# Substitutions in a minibinder against a RelA/SpoT domain-containing protein

The target is a RelA/SpoT domain-containing protein from Bacillales.

Target sequence, which may be one domain of the protein: MNMMIGRFEILEALQKHWGGFFRQYQMALNELKSDFQIIDLEWKTRHGYSPIEHIKGRIKDPLSLIKKMERKNIPFNQQIVQEQIRDIAGLRIVTTFIDDVYMMKEHIEQREDIRVIQIKDYIQHPKPSGYMSLHLVVQTQVILSEGVLWIPAEIQLRTSSMDFWAATEHKLNYKYQGGEIPDEAKEQLKALAQSSFQMDRQMSLLRNQLLTSS

Starting minibinder: SDDDEEAERRADRVVERTLREAAALSGGDDDDPEMREAMLLASVVLIYEAGLTWPQAFARVRRIWRRLQ

All structures and effects described here come from comparing computed models, and none has been measured.

## Glu34Lys

Glu34Lys in the binder is predicted to weaken binding to the target. In the starting design, this glutamate on helix 2 forms a salt bridge with the target's Arg7. With lysine in its place, the binder can no longer be positioned reliably, so there are no new contacts to inspect. A plausible cause is repulsion, since the substitution brings a positive charge close to an arginine. The starting design remains the running best.

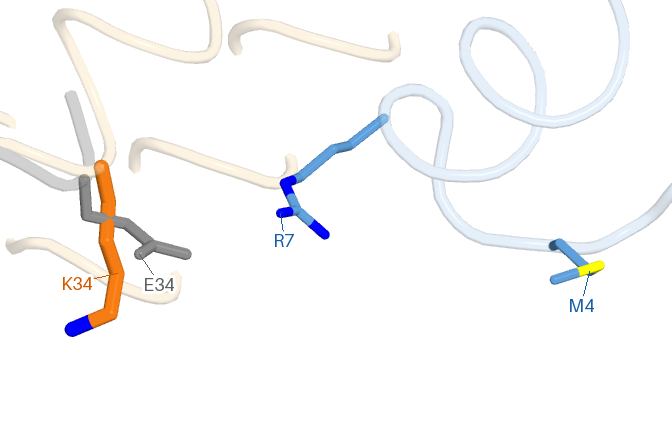
Glu34Lys, with the old side chain in gray, the new one in orange and the target's Met4 and Arg7 in blue. Only one of the repeated predictions is pictured each time, with dashes for its possible hydrogen bonds; only those that persist from model to model count as bonds in the text.

## Arg63Glu

If Arg63Glu goes ahead, the running best is expected to remain the better binder. Arg63, on the binder's helix 3, has no stable contact with the target, yet the mutant yields no trustworthy model of the complex. The contacts do not explain this result, and the arginine stays.

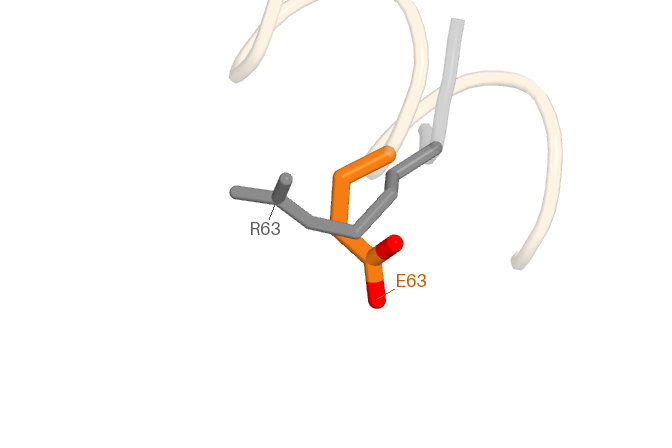
Arg63Glu, with no target residue near enough to be drawn.

## Val45Tyr

The Val45Tyr variant roughly keeps its predicted affinity. Valine on helix 2 rests against the target's Ile10, and the larger tyrosine reaches Ala13 as well. On the binder's helix 1, Val14 now meets the target's Glu9, Arg17 meets its Gly6, and Thr18 hydrogen-bonds to that glycine's backbone. The added contacts bring no clear advantage, and the mutant is set aside.

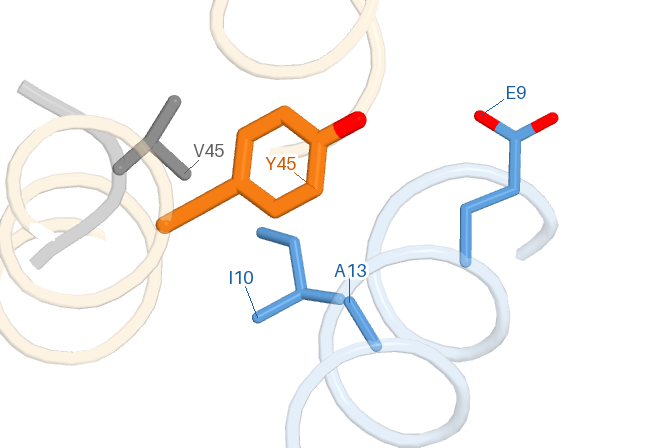
Val45Tyr beside the target's Glu9, Ile10 and Ala13.

## Phe58Lys

Phe58Lys in the binder strengthens predicted binding. The phenylalanine on helix 3 lies against the target's Glu70, offering a nonpolar ring to an acidic residue. Lysine preserves the packing and adds a salt bridge to the same glutamate. The gain probably reflects the two parts of a lysine: a hydrocarbon stem that can cover a neighbor and a charged tip that can pair with it. This mutant becomes the running best.

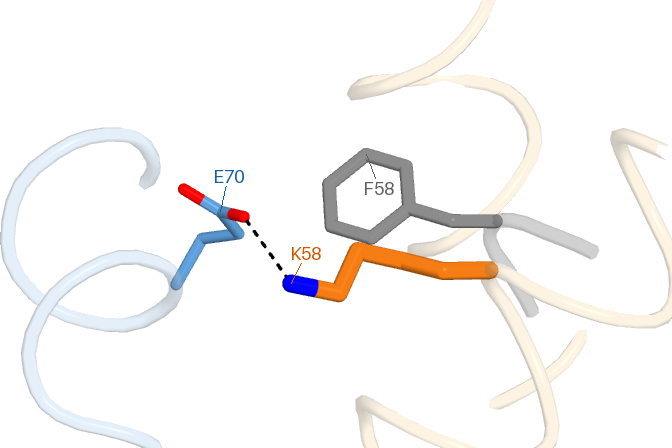
Phe58Lys beside the target's Glu70.

## Tyr48Gly

If Tyr48Gly is introduced, the running best is about matched in computed binding. Tyrosine on helix 2 touches the target's Phe76, whereas glycine has no side chain and makes no lasting contact. That a whole aromatic ring can go at so little cost suggests that tyrosine contributes little here on balance. The substitution is not carried forward.

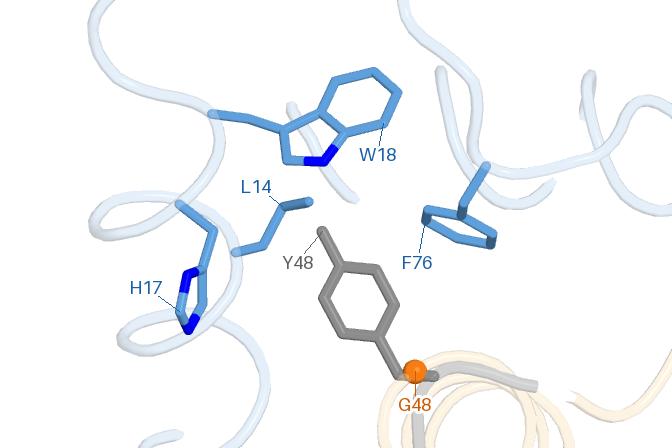
Tyr48Gly with the target's Leu14, His17, Trp18 and Phe76.

## Trp54Arg

The Trp54Arg variant suffers a large loss of predicted affinity. Tryptophan on helix 3 spreads across the target's Met69, Glu70, Asn73 and Phe76, where a helix runs into a loop, and hydrogen-bonds to the backbone of Ile74. Arginine retains that bond and the Phe76 contact, and hydrogen-bonds to Asn73, but leaves Met69 and Glu70.

The binder's Lys58 also loses its packing against the target's Glu70. Gains elsewhere, including a salt bridge from the binder's Glu37 to the target's Lys67, do not compensate. The site appears to need the broad, rigid face of the indole, which a flexible, charged chain cannot supply. Trp54 stays.

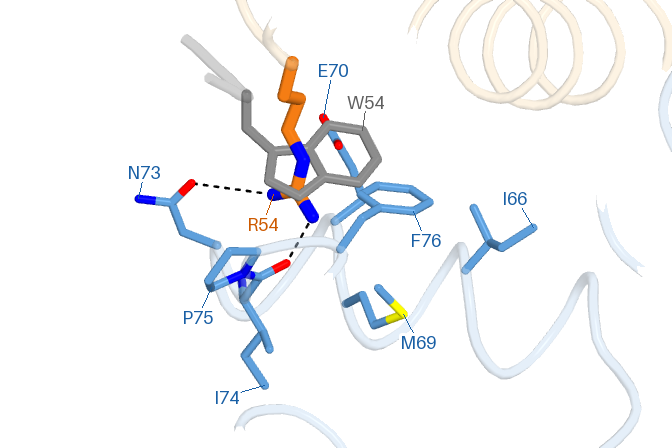
Trp54Arg among the target's Ile66, Met69, Glu70, Asn73, Ile74, Pro75 and Phe76.

## Val14Glu and Leu41Gln

Val14Glu and Leu41Gln together greatly weaken modelled binding. In the running best, Val14 on helix 1 has no persistent partner on the target, while Leu41 on helix 2 nestles among the target's Arg7, Ile10, Leu11 and Leu63. The double mutant cannot be placed with any certainty. Putting a polar amide into that largely hydrophobic site is a likely cause, but the new glutamate may also matter, and their effects cannot be separated. Neither is kept.

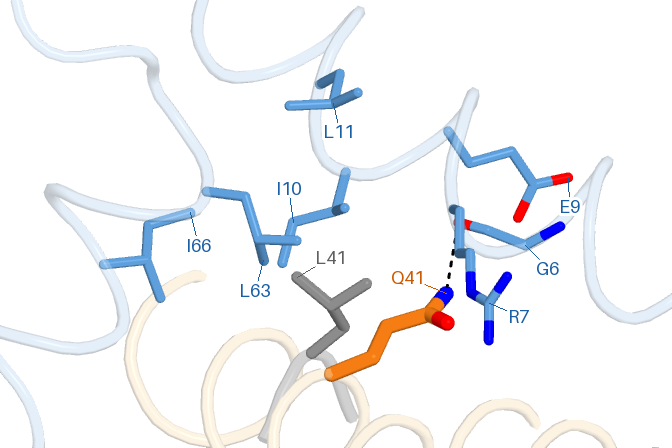
Leu41Gln with the target's Gly6, Arg7, Glu9, Ile10, Leu11, Leu63 and Ile66.

## Glu34Met

If Glu34Met goes ahead, the mutant is expected to bind about as well as the running best. The salt bridge to the target's Arg7 disappears, and methionine instead leans on the target's Met4. The bridge thus seems replaceable, which supports the inference that lysine fares poorly here because of its positive charge. The running best is unchanged.

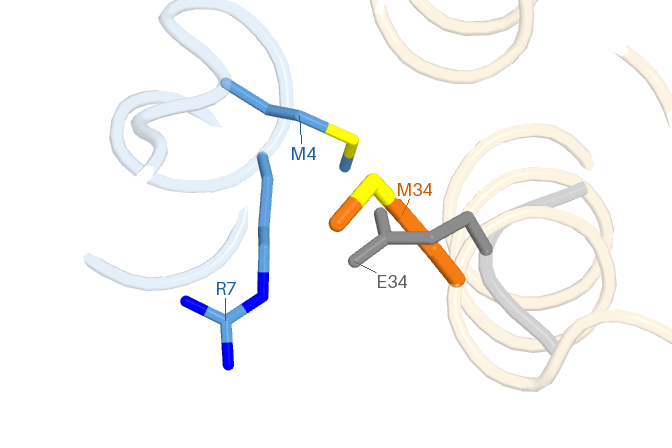
Glu34Met near the target's Met4 and Arg7.

## Tyr48Leu

The Tyr48Leu variant gains predicted affinity. Where tyrosine meets only the target's Phe76, leucine also engages Ala13, Leu14 and His17, spanning a target helix and the neighboring loop. The binder's helix 1 picks up contacts with the target's Gly6 and Glu9, although the bridge from binder Glu34 to target Arg7 is lost.

Read alongside the glycine mutant, this suggests that shape matters more than bulk: a compact, branched side chain fits a recess that the flat ring uses poorly. Leu48 joins Lys58 in the running best.

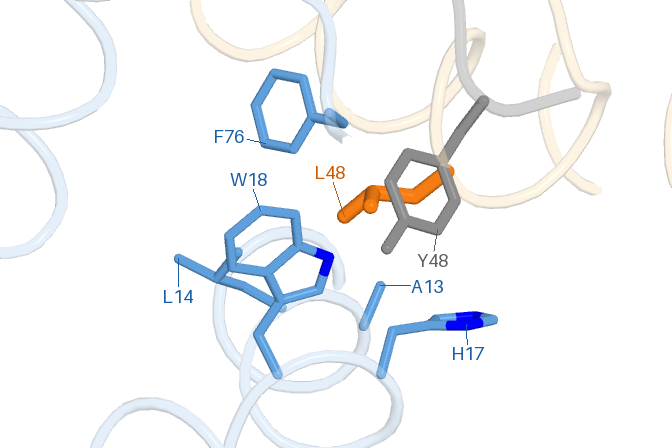
Tyr48Leu among the target's Ala13, Leu14, His17, Trp18 and Phe76.

## Ala11Arg and Val45Tyr

Ala11Arg with Val45Tyr in the binder is predicted to strengthen binding. Position 11 on helix 1 makes no consistent target contact as either residue. Tyr45 again extends from the target's Ile10 to Ala13, while the binder's Val14 gives up Ile10 and its Leu48 gives up Ala13.

Val45Tyr alone makes little difference in the starting design, so the gain could come from an indirect effect of arginine, from tyrosine's changed surroundings, or from both. The contacts do not settle the matter. Both substitutions enter the running best.

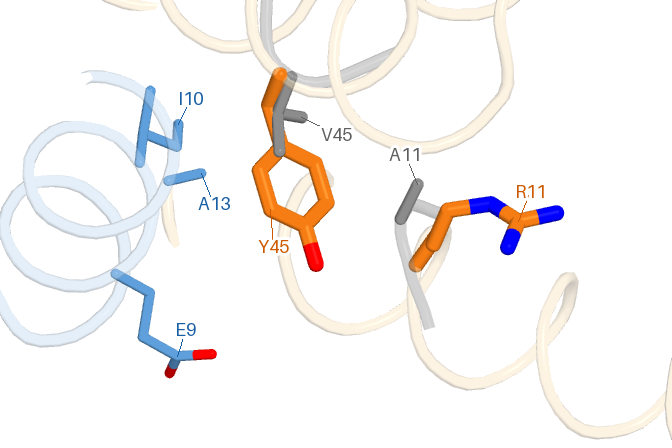
Val45Tyr and Ala11Arg, with the target's Glu9, Ile10 and Ala13.

## Glu21Phe and Tyr45Phe

If Glu21Phe and Tyr45Phe are both made, the running best remains the better binder in the prediction. Glu21 on helix 1 lies against the target's Met4 and Ile5 and hydrogen-bonds to the backbone of Ile5 and Gly6. These last residues begin a helix, where exposed amide groups suit a carboxylate. Phe21 touches the target's Met3 and Met4 but cannot form such bonds, and the binder's Arg17 and Leu25 lose their packing against this stretch.

Phe45 keeps tyrosine's contacts with the target's Ile10 and Ala13. Suspicion therefore falls on position 21, though this pair alone cannot establish the cause. The mutant is dropped.

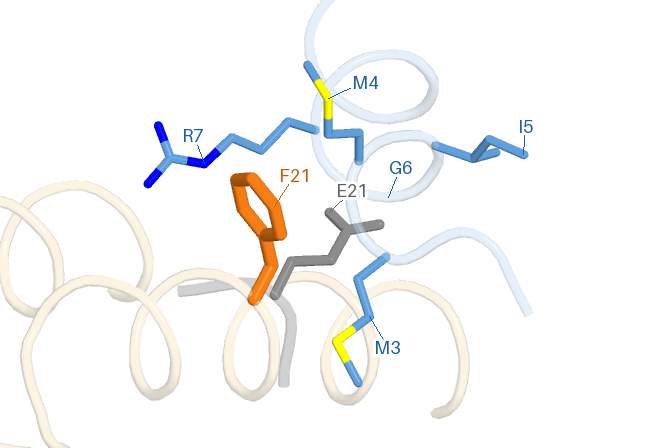
Glu21Phe beside the target's Met3, Met4, Ile5, Gly6 and Arg7.

## Ala50Gly

The Ala50Gly variant keeps about the same computed affinity. Neither residue at this helix 2 position engages the target in a sustained way. Glycine generally favors helices less than alanine does, but no clear penalty shows here. The running best retains alanine.

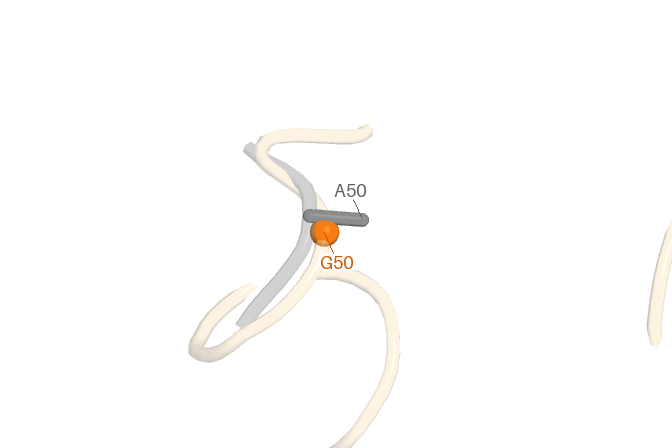
Ala50Gly, with no target residue within drawing distance.

## Leu25Tyr and Glu49Asp

Leu25Tyr with Glu49Asp in the binder weakens predicted binding. On helix 1, tyrosine contacts the target's Met4 as leucine does. On helix 2, Glu49 rests on the target's Ala13 and hydrogen-bonds to His17, and aspartate does neither. Although it has the same charge, aspartate is a methylene group shorter and probably cannot reach. That may explain the loss, but a cost from the bulkier Tyr25 is not excluded. Neither substitution is adopted.

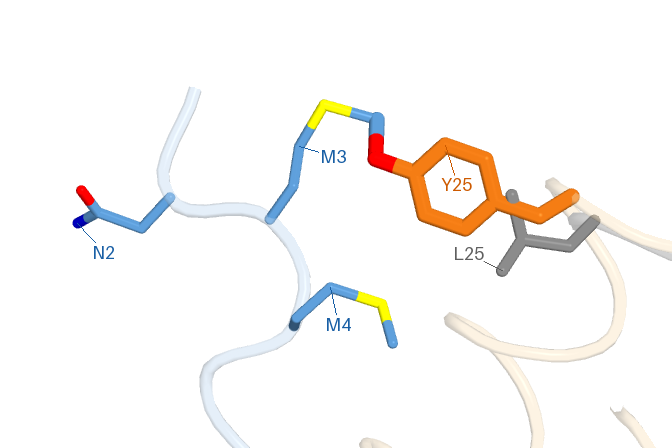
Leu25Tyr near the target's Asn2, Met3 and Met4.

## Leu48Ala

If Leu48Ala goes ahead, the running best is expected to bind better than the mutant. Alanine still touches the target's His17 but falls short of Leu14 and Phe76. The binder's Val44 picks up a contact with Leu14, without making up the difference. A methyl group apparently underfills the recess, in keeping with glycine doing no better than tyrosine. Leu48 is retained.

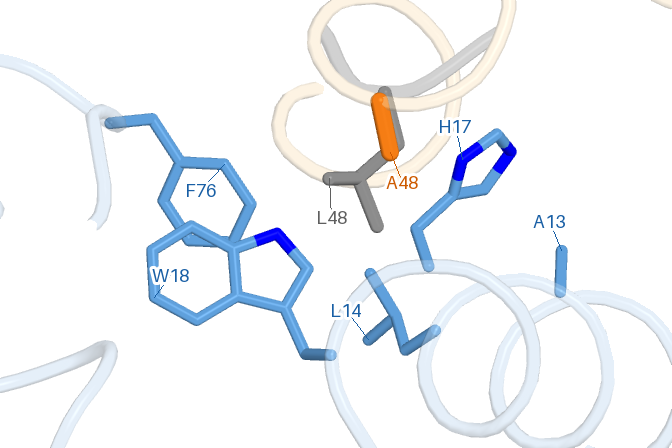
Leu48Ala with the target's Ala13, Leu14, His17, Trp18 and Phe76.

## Ala24Glu

The Ala24Glu variant holds its predicted affinity roughly level. Alanine on helix 1 has no regular target partner, whereas glutamate hydrogen-bonds to the target's Asn2. A bond so near the end of a chain may earn little, because it competes with water and restrains mobile groups. The substitution is left out.

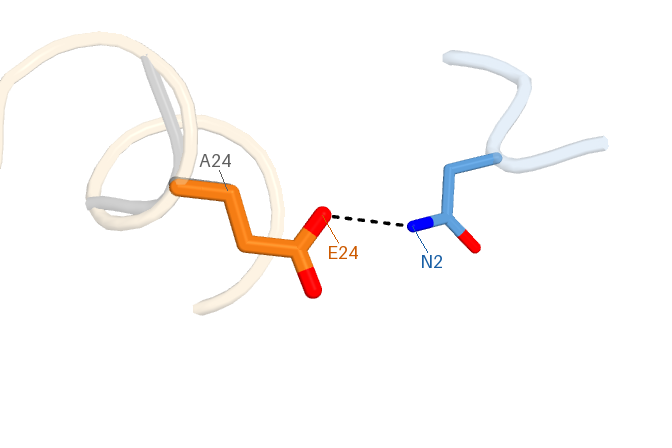
Ala24Glu beside the target's Asn2.

## Leu25Glu and Tyr45Phe

Leu25Glu with Tyr45Phe leaves modelled binding essentially as it is. Glutamate maintains the contact with the target's Met4, presumably through its methylene groups, and phenylalanine still covers the target's Ile10 and Ala13. Unless opposing effects cancel, both binder positions tolerate these replacements. The running best stands.

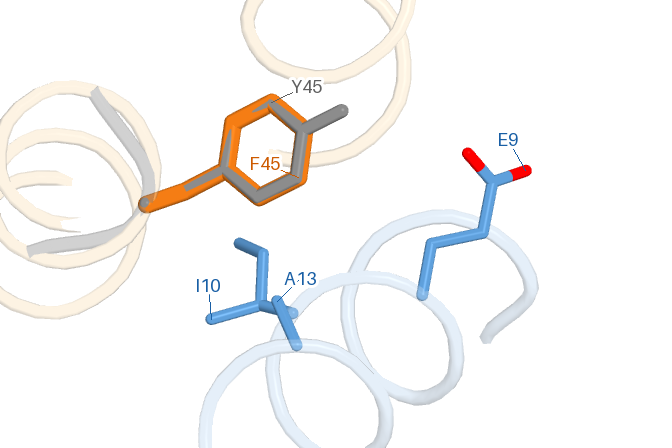
Tyr45Phe in the double mutant, with the target's Glu9, Ile10 and Ala13.

## Pro33Glu

If Pro33Glu is made, the running best is about equalled in predicted binding. Proline, early in helix 2, has no firm contact with the target. Glutamate forms a salt bridge with the target's Lys67, and the binder's Glu37 settles against that lysine too. The attraction may be offset by the cost of drawing both charges away from water. Pro33 remains.

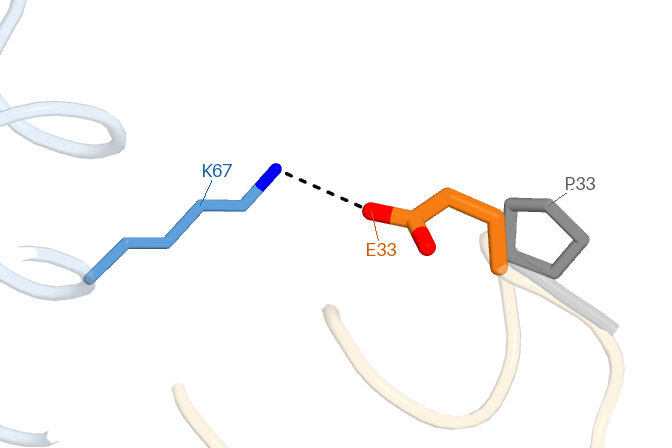
Pro33Glu beside the target's Lys67.

## Tyr45Phe

The Tyr45Phe variant keeps nearly the same predicted affinity. Both rings lie over the target's Ile10 and Ala13, so the hydroxyl appears dispensable. Because this mutant isolates the substitution on the same running best, it also points to Glu21Phe as the source of the earlier paired loss and suggests that Leu25Glu is close to neutral. Tyr45 is kept.

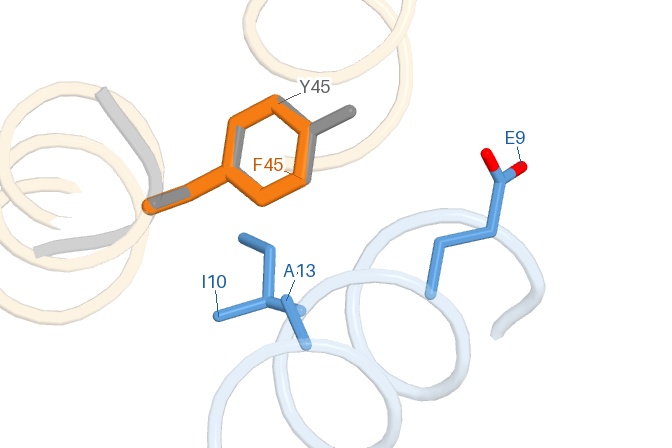
Tyr45Phe alone, with the target's Glu9, Ile10 and Ala13.

## The design with Ala11Arg, Val45Tyr, Tyr48Leu and Phe58Lys

The best design overall carries these four substitutions. It is predicted to bind far better than the starting design, and its interface is modelled with confidence.

Final sequence: SDDDEEAERRRDRVVERTLREAAALSGGDDDDPEMREAMLLASVYLILEAGLTWPQAKARVRRIWRRLQ

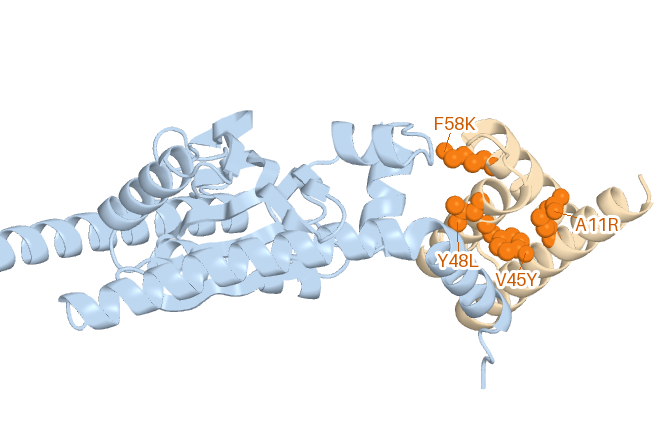
The whole final complex, with the target in pale blue, the binder in pale orange and the side chains that differ from the start as orange spheres.

## What this target wants from a binder

The predictions favor a hydrophobic center on the binder's helix 2. Its Leu40, Leu41, Val44 and Ile47 together cover the target's Ile10, Leu63, Ile66 and Phe76, although of these only Leu41 is varied, and only in a pair. Binder position 48 does best with leucine, which reaches the target's Leu14, His17 and Phe76. Position 45 accepts tyrosine or phenylalanine, with a gain over valine seen only in a later design alongside Arg11. On helix 3, the models favor tryptophan's broad ring at 54 and a lysine at 58 to pair with the target's Glu70.

Around this center, the favored design has polar side chains of suitable charge and reach: Glu21 at the start of the target's first helix, Arg17 against the target's Glu9, Glu37 against its Arg7 and Glu49 against its His17. Of these, Glu21 has the best support, Glu49 is implicated only by a double mutant, and the others rest on modelled contacts alone. Extra polar contacts from binder positions 24 and 33 add little.

The predictions argue against arginine at binder position 54, lysine at 34, phenylalanine at 21 and shrinking Leu48. They also disfavor Val14Glu with Leu41Gln, Leu25Tyr with Glu49Asp, and charge reversal at the binder's Arg63, even though that residue makes no lasting contact with the target.